Q: How does a binder grip a site that combines a strand's backbone, which needs hydrogen-bond partners, with greasy side chains and polar loops? The target is a disease resistance R13L4/SHOC-2-like LRR domain-containing protein from the grasses (Poaceae), possibly just one domain of it.

Target sequence: MQELVIAVYADERNICGLDAWVAPRNLRILSTIGSCWFSILPAWVNPSLSLDLTKLSITVRELHQVDLEILGRLPALCFLQLEVDNKNLSIIRGFVVGAGAFPCLVSCYFKKFVWPVVFQQGAMPRLKVLSFWRFYLREARGMACNDGSLNLGLGNLPSLQDVRADLRCDGAGKEEVEQAKAALMHEAEMHPNHPRHYIFI

Starting minibinder, 82 residues: SLRQPVKVLSVERDDKKGKVKYEFEGNITAEDGKKLYIEIVLVVDKKDADKNLPLSKGQYALLVPDQDGNAKATIITEEEFN

Predicted structure:
């Protein structure tokens, strides 16, 4: 049995793309550090080819719902840190984390995502730590929640212990962002696990 | 598949677990032509290490897959690594 760990380093002032790079099949950990990025989710990151991948820390400039669904089928993934490029948003809608998604995930760090990210019943059954770093709100945020609420479904995350969210205005008014903050605070406060939470603007 | 030039930074044998841990320095060329350094950690069973990866600290090697996809080393020069 081989365990392969790769860390890719760049000087923070040097921006570089990794689209030509292909990871070996036995990869367990991939972490990109600094300004390294993929234009799209690499084709080799999928449940057929990345069976052993347990930790993934990458930047994907253009991420679609189908890409998140592919990531959610990775069978061994327990740590995810995923940054997107909010300026390339023909993808201005949020994401849905569906039932059965991310079956082994324990820690999840979404960076520069656009509100909402909705967690359905059965999503992320083992997730303990959820963090949104620069979570952007745009004018269309309310339509992603069919009941008209700002509820992201944190109550559907049965193992949740820690929630952090850094909310940012990016089209939404200040009052709308304050309402989103209050709603997310309420979800965390009412959660049966009483997770630690730090939600701010 | 893996065809990765590396410099051997360390080789640690764990006789109790029957494992050998390699730490390598490698490099890749980014799209803009700049070199990026990569750190590779490879842990293998002792029998596979002795057969396929007879490496010592300071050596340079090309890591390639064998027919089963396991890493195998071919010794290269420092110039070939750079």

A: The binder lays its third strand along target residues Glu3 to Tyr9, pairing backbone with backbone, while its side chains meet the surrounding surface. All structures and binding effects described here are computed predictions, and none is a laboratory measurement.

Q: Binder Ala30, in the second strand, rests against target Cys16. What does A30N do?

A: This variant ranks worse than the start. It has no reliably predicted position on the target, so contacts cannot explain the drop. The starting design remains the parent sequence, the best so far and the basis for the next swap.

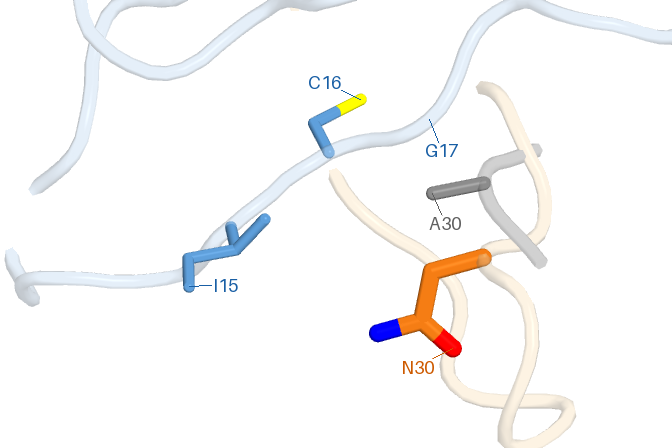
The A30N swap near target Ile15, Cys16 and Gly17, with the old side chain gray, the new one orange and target residues blue. In every panel, a dashed line is a polar contact in that particular model; the text follows the consensus of the predictions, so the two can differ.

Q: In the pairing strand, binder Ile38 touches target Val8. What about I38L?

A: It is predicted to bind better, and Leu38 joins the parent sequence. Leucine still meets Val8, while binder Leu36 gains contact with target Leu18 and binder Glu39 loses its hydrogen bond to target Tyr9. Moving the side chain's branch point may let this greasy face settle more snugly.

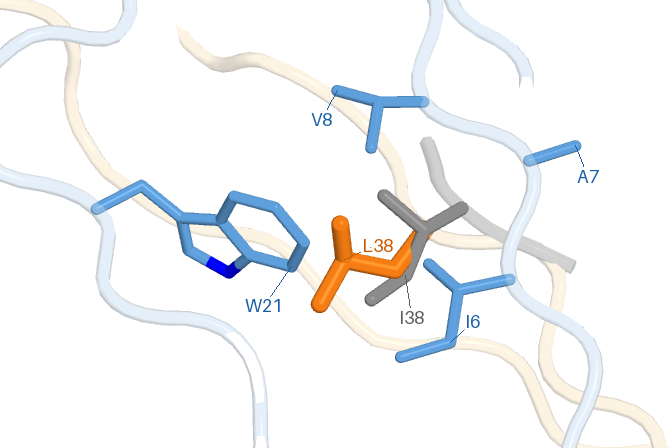
The I38L swap beside target Ile6, Val8 and Trp21.

Q: Binder Leu36 now nestles among target Val8, Ala10, Cys16 and Leu18. How does L36M fare?

A: Computed binding goes down sharply, and no dependable arrangement of the complex emerges. Methionine is also hydrophobic, so the patch may need leucine's compact, branched shape as well as its greasiness.

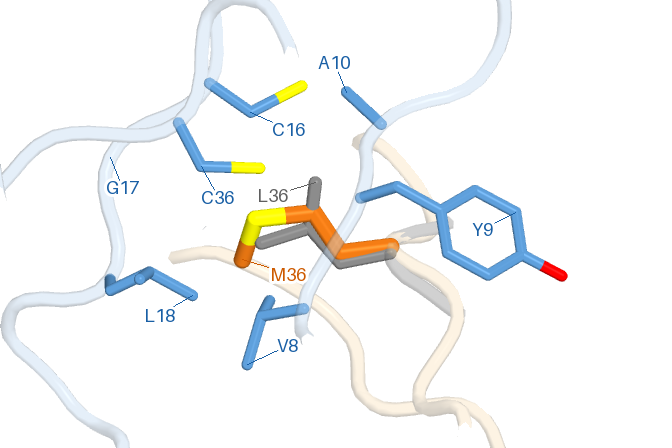
The L36M swap among target Val8, Ala10, Cys16 and Leu18.

Q: Binder Tyr37 pairs its backbone with target Tyr9 and lies against Tyr9 and Asp11. What happens with Y37K?

A: Predicted binding is far weaker, with the binder's placement left uncertain. One possibility is that flexible lysine supports the pairing strand less well than tyrosine, which generally favors strands.

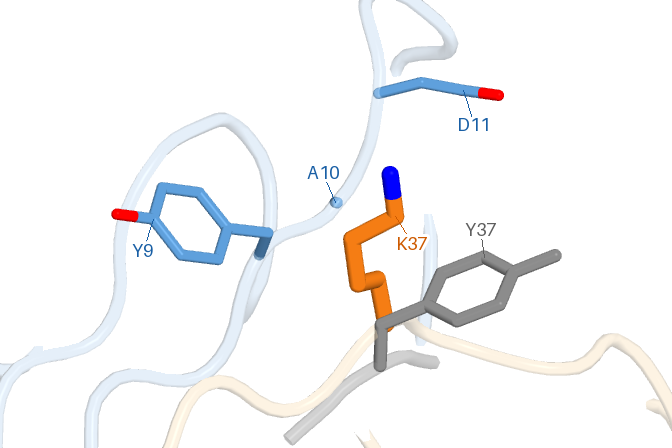
The Y37K swap beside target Tyr9, Ala10 and Asp11.

Q: Binder Pro65, in the fourth strand, has no lasting contact with the target. And P65I?

A: That swap is predicted to strengthen binding and is carried forward. Ile65 reaches target Leu4, although binder Leu42 and Ala71 lose their contacts with target Gln2. The added hydrophobic packing probably helps, and isoleucine may also suit the strand better, since proline lacks a backbone hydrogen-bond donor.

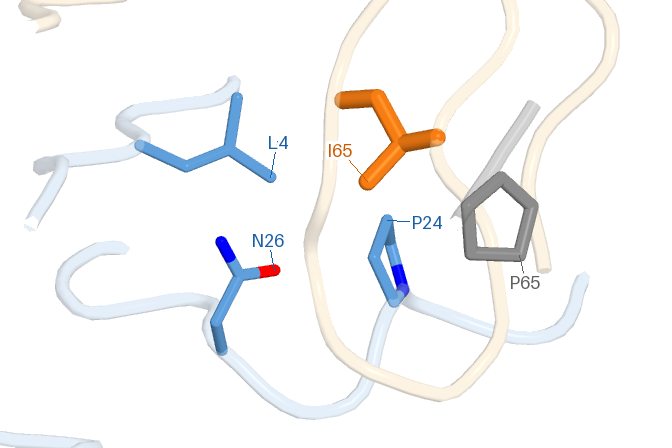
The P65I swap with target Leu4, Pro24 and Asn26.

Q: Binder Lys34, early in the pairing strand, leans on target Asn14. What comes of reversing its charge with K34E?

A: The variant ranks far worse, despite new salt bridges from binder Glu34 and Asp32 to target Arg13. Binder Ile28 and Glu31 also pick up target Leu18 and Cys16, respectively. However, binder Leu36 lets go of target Cys16, and binder Ile40 of target Ile6. The gains seem to be poor compensation for hydrophobic packing along the strand.

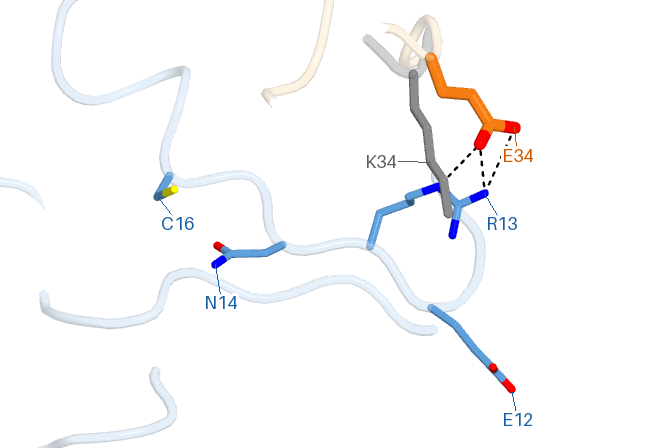
The K34E swap near target Arg13, Asn14 and Cys16.

Q: With binder Ile65 sitting against target Leu4, what does I65H do?

A: It is predicted to bind much worse, and the complex cannot be modelled with confidence. Histidine's polar ring is presumably a poorer partner for leucine than a hydrocarbon side chain is.

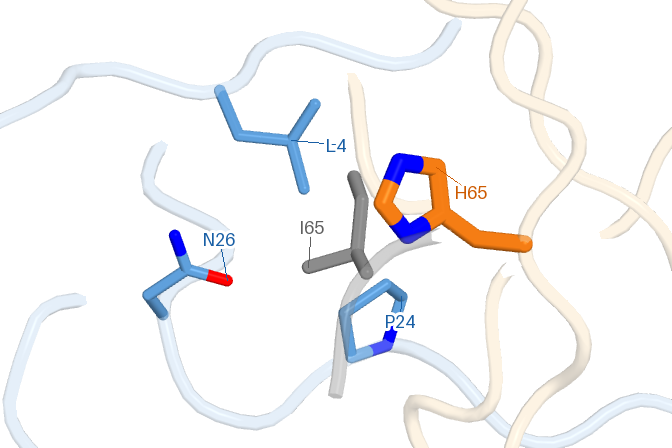
The I65H variant laid onto the parent's pose, near target Leu4, Pro24 and Asn26.

Q: In this parent sequence, binder Leu36 contacts target Val8, Ala10, Cys16, Leu18 and Cys36. What about L36K?

A: Computed binding goes down steeply. Of those partners, Lys36 keeps only Ala10. The binder shifts, and its Leu2 leaves target Pro24. Burying a charge among nonpolar groups is costly, which likely adds to the loss of leucine's shape.

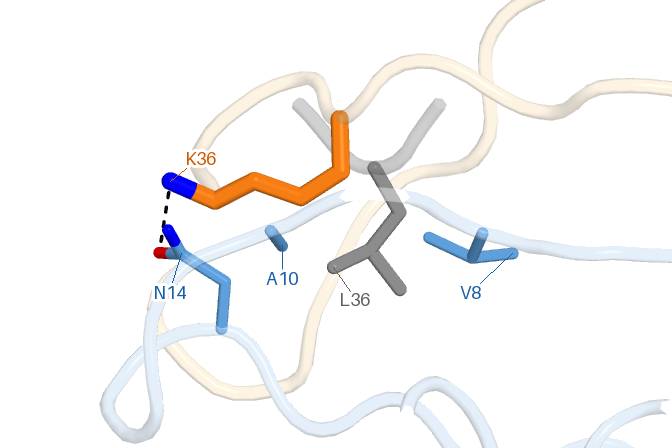
The L36K swap, with the old binder laid onto the new pose, near target Val8, Ala10 and Asn14.

Q: Binder Tyr37 still lies against target Tyr9 and Asp11, and now also hydrogen-bonds to Asp11. How does Y37M compare?

A: It ranks worse. Met37 preserves the backbone pairing and packing with Tyr9 but no longer engages Asp11. That loss may contribute, as may placing a more flexible side chain on the strand.

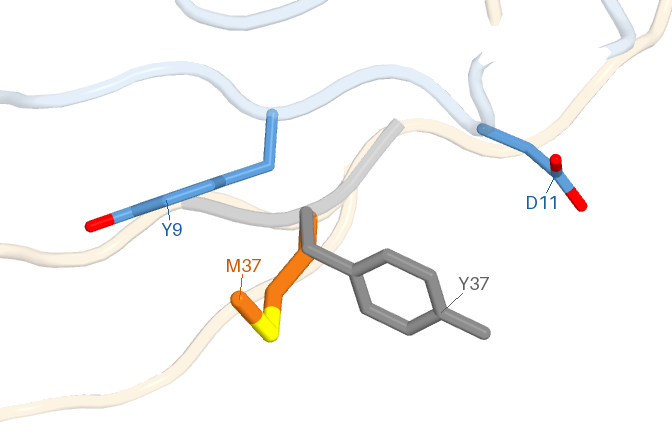
The Y37M swap beside target Tyr9 and Asp11.

Q: Next door, binder Leu38 presses on target Val8. What is the effect of L38Y?

A: This swap is predicted to weaken binding greatly. There is no trustworthy model of the complex to inspect, but tyrosine's ring may be too bulky for the space leucine fills.

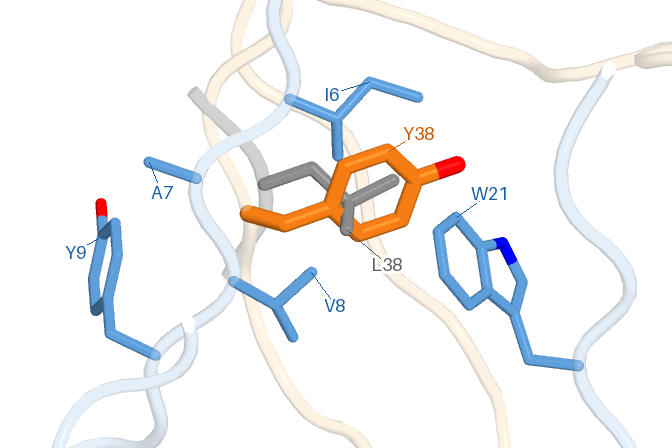
The L38Y swap near target Ile6, Val8, Tyr9 and Trp21.

Q: What does Y37K do now that the parent sequence carries Ile65, with binder Tyr37 engaging target Tyr9 and Asp11?

A: Predicted binding is weaker. Lys37 holds the backbone bond and packing with Tyr9, but the Asp11 contacts disappear, and binder Leu38 loses touch with target Val8. A flexible residue here may loosen the neighboring stretch of strand.

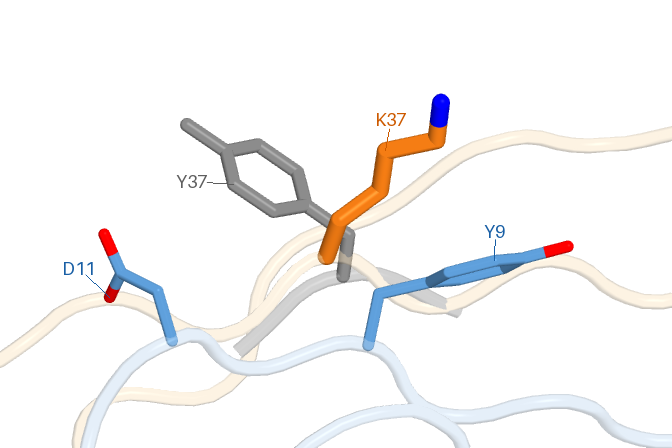
The Y37K swap alongside target Tyr9 and Asp11.

Q: Binder Gly69, in the fifth strand, hydrogen-bonds through its backbone to target Gln2. What about G69S?

A: Computed binding is essentially unchanged, so the parent sequence keeps glycine. Ser69 instead touches target Asn26 and hydrogen-bonds to it, apparently an even trade of polar partners.

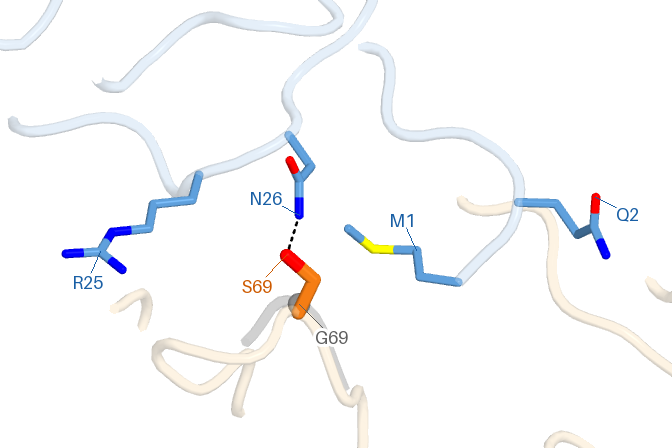
The G69S swap near target Gln2, Arg25 and Asn26.

Q: Binder Ile28, in the second strand, lies against target Trp21. How does I28T turn out?

A: It is predicted to bind far worse. Thr28 makes no consistent target contact, and binder Asp45 loses its hydrogen bond to the backbone of target Met1. Threonine is branched like isoleucine but smaller and more polar, so it probably cannot cover the tryptophan as well.

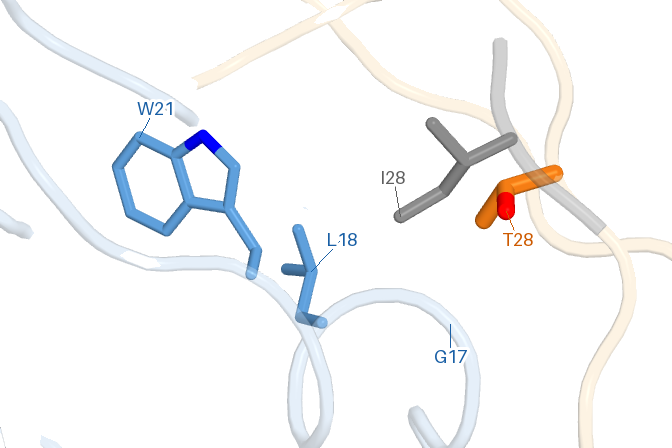
The I28T swap with target Gly17, Leu18 and Trp21.

Q: Binder Ala30 still rests on target Cys16. What does A30N do with Leu38 and Ile65 in place?

A: Computed binding goes up, and Asn30 enters the parent sequence. It hydrogen-bonds to the backbone of target Gly17, while binder Leu36 loses contact with target Val8. The same swap ranks worse in the starting design, so its value depends on context. Perhaps the intervening swaps seat the binder well enough for this bond to form, though neither can be singled out.

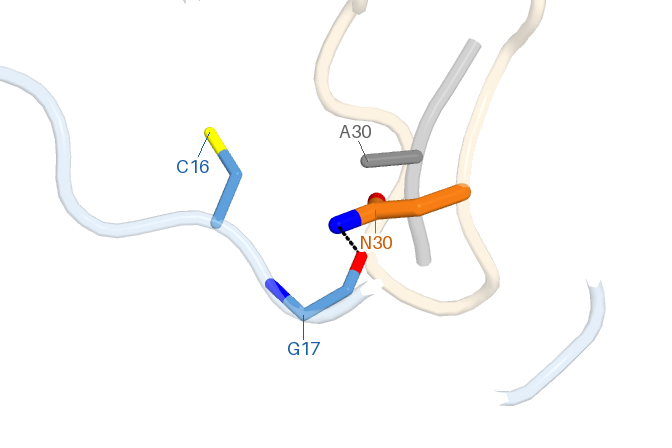
The A30N swap beside target Cys16 and Gly17.

Q: Binder Tyr37 now pairs with and leans on target Tyr9, without touching Asp11. What happens with Y37I?

A: The variant ranks about the same, and tyrosine stays. Ile37 retains the backbone bond but not the packing, while binder Glu39 gains a hydrogen bond to target Tyr9. A ring thus appears dispensable in this parent sequence. Isoleucine and tyrosine both favor strands, which might distinguish them from lysine and methionine, although those swaps have different parents.

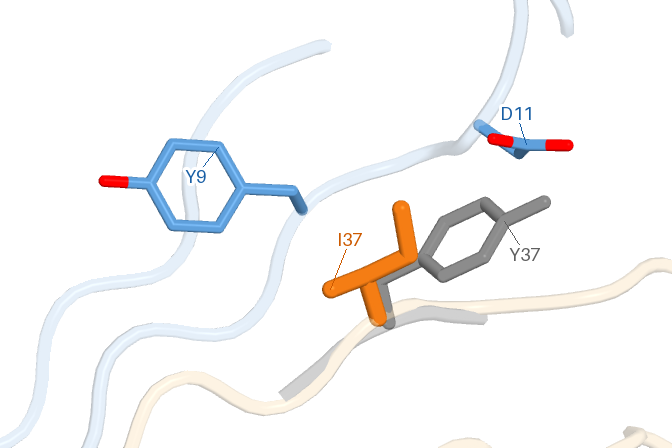
The Y37I swap next to target Tyr9 and Asp11.

Q: Binder Glu31, in a loop, sits near target Asp19, another negative charge. And E31R?

A: Predicted binding hardly moves, and the swap is not kept. Arg31 removes the like-charge pairing but finds no stable partner. Water may screen the original repulsion enough that little is gained.

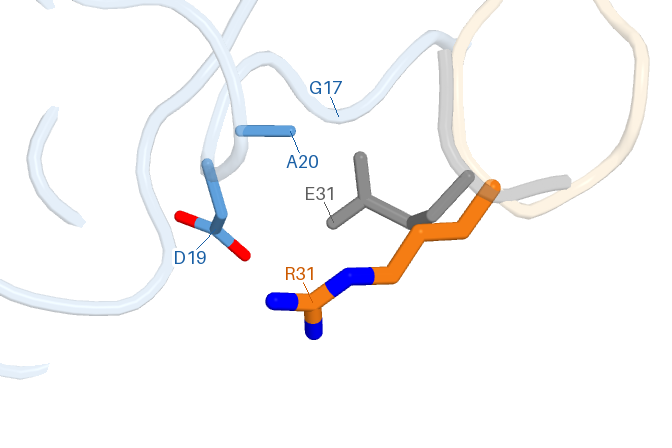
The E31R swap near target Gly17, Asp19 and Ala20.

Q: Back at binder Leu38, against target Val8, what does L38F do?

A: It ranks far worse. Phe38 still touches Val8, so the contacts alone do not explain the result. Together with the tyrosine variant, it suggests that a large, flat ring fits poorly here even without a hydroxyl.

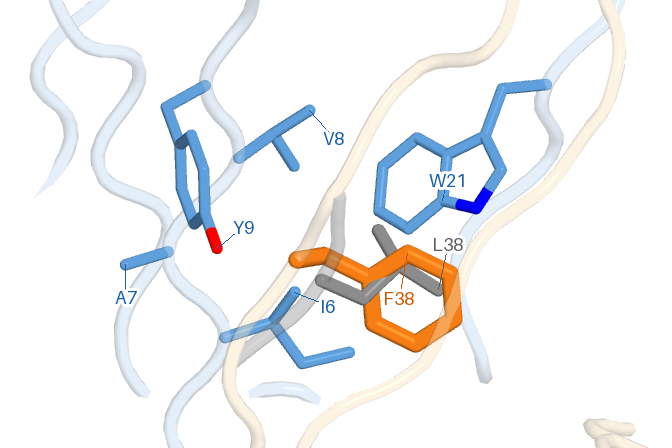
The L38F swap among target Ile6, Val8, Tyr9 and Trp21.

Q: Which design comes out best overall?

A: The one carrying I38L, P65I and A30N. It is predicted to bind far better than the start, and its interface is modelled with confidence.

Its sequence: SLRQPVKVLSVERDDKKGKVKYEFEGNITNEDGKKLYLEIVLVVDKKDADKNLPLSKGQYALLVIDQDGNAKATIITEEEFN

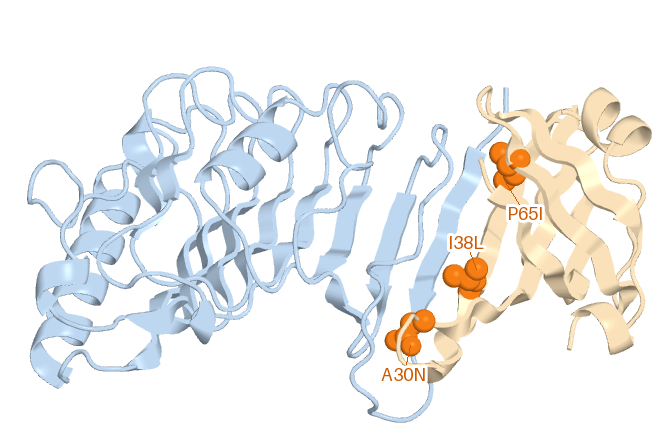
The whole final complex, with the target pale blue, the binder pale orange and side chains that differ from the start as orange spheres.

Q: What does this target want from a binder, then?

A: The predictions favor a paired strand, with the backbones of binder Tyr37, Glu39, Val41 and Val43 bonded to target Tyr9, Ala7, Val5 and Glu3. Around it they favor branched hydrocarbon side chains: binder Leu36 against target Ala10 and Cys16, Leu38 against target Val8, Ile28 against target Trp21, and Ile65 against target Leu4. Binder position 37 does best with a strand-friendly tyrosine or isoleucine. With Leu38 and Ile65 present, binder Asn30 is favored for reaching the backbone of target Gly17, while positions 31 and 69 tolerate the swaps tried.

On the binder, the predictions disfavor aromatic rings at 38, methionine or lysine at 36 and 37, and polar replacements at 28 and 65. They also count against glutamate at 34, whose salt bridge comes with a loss of hydrophobic packing along the paired strand.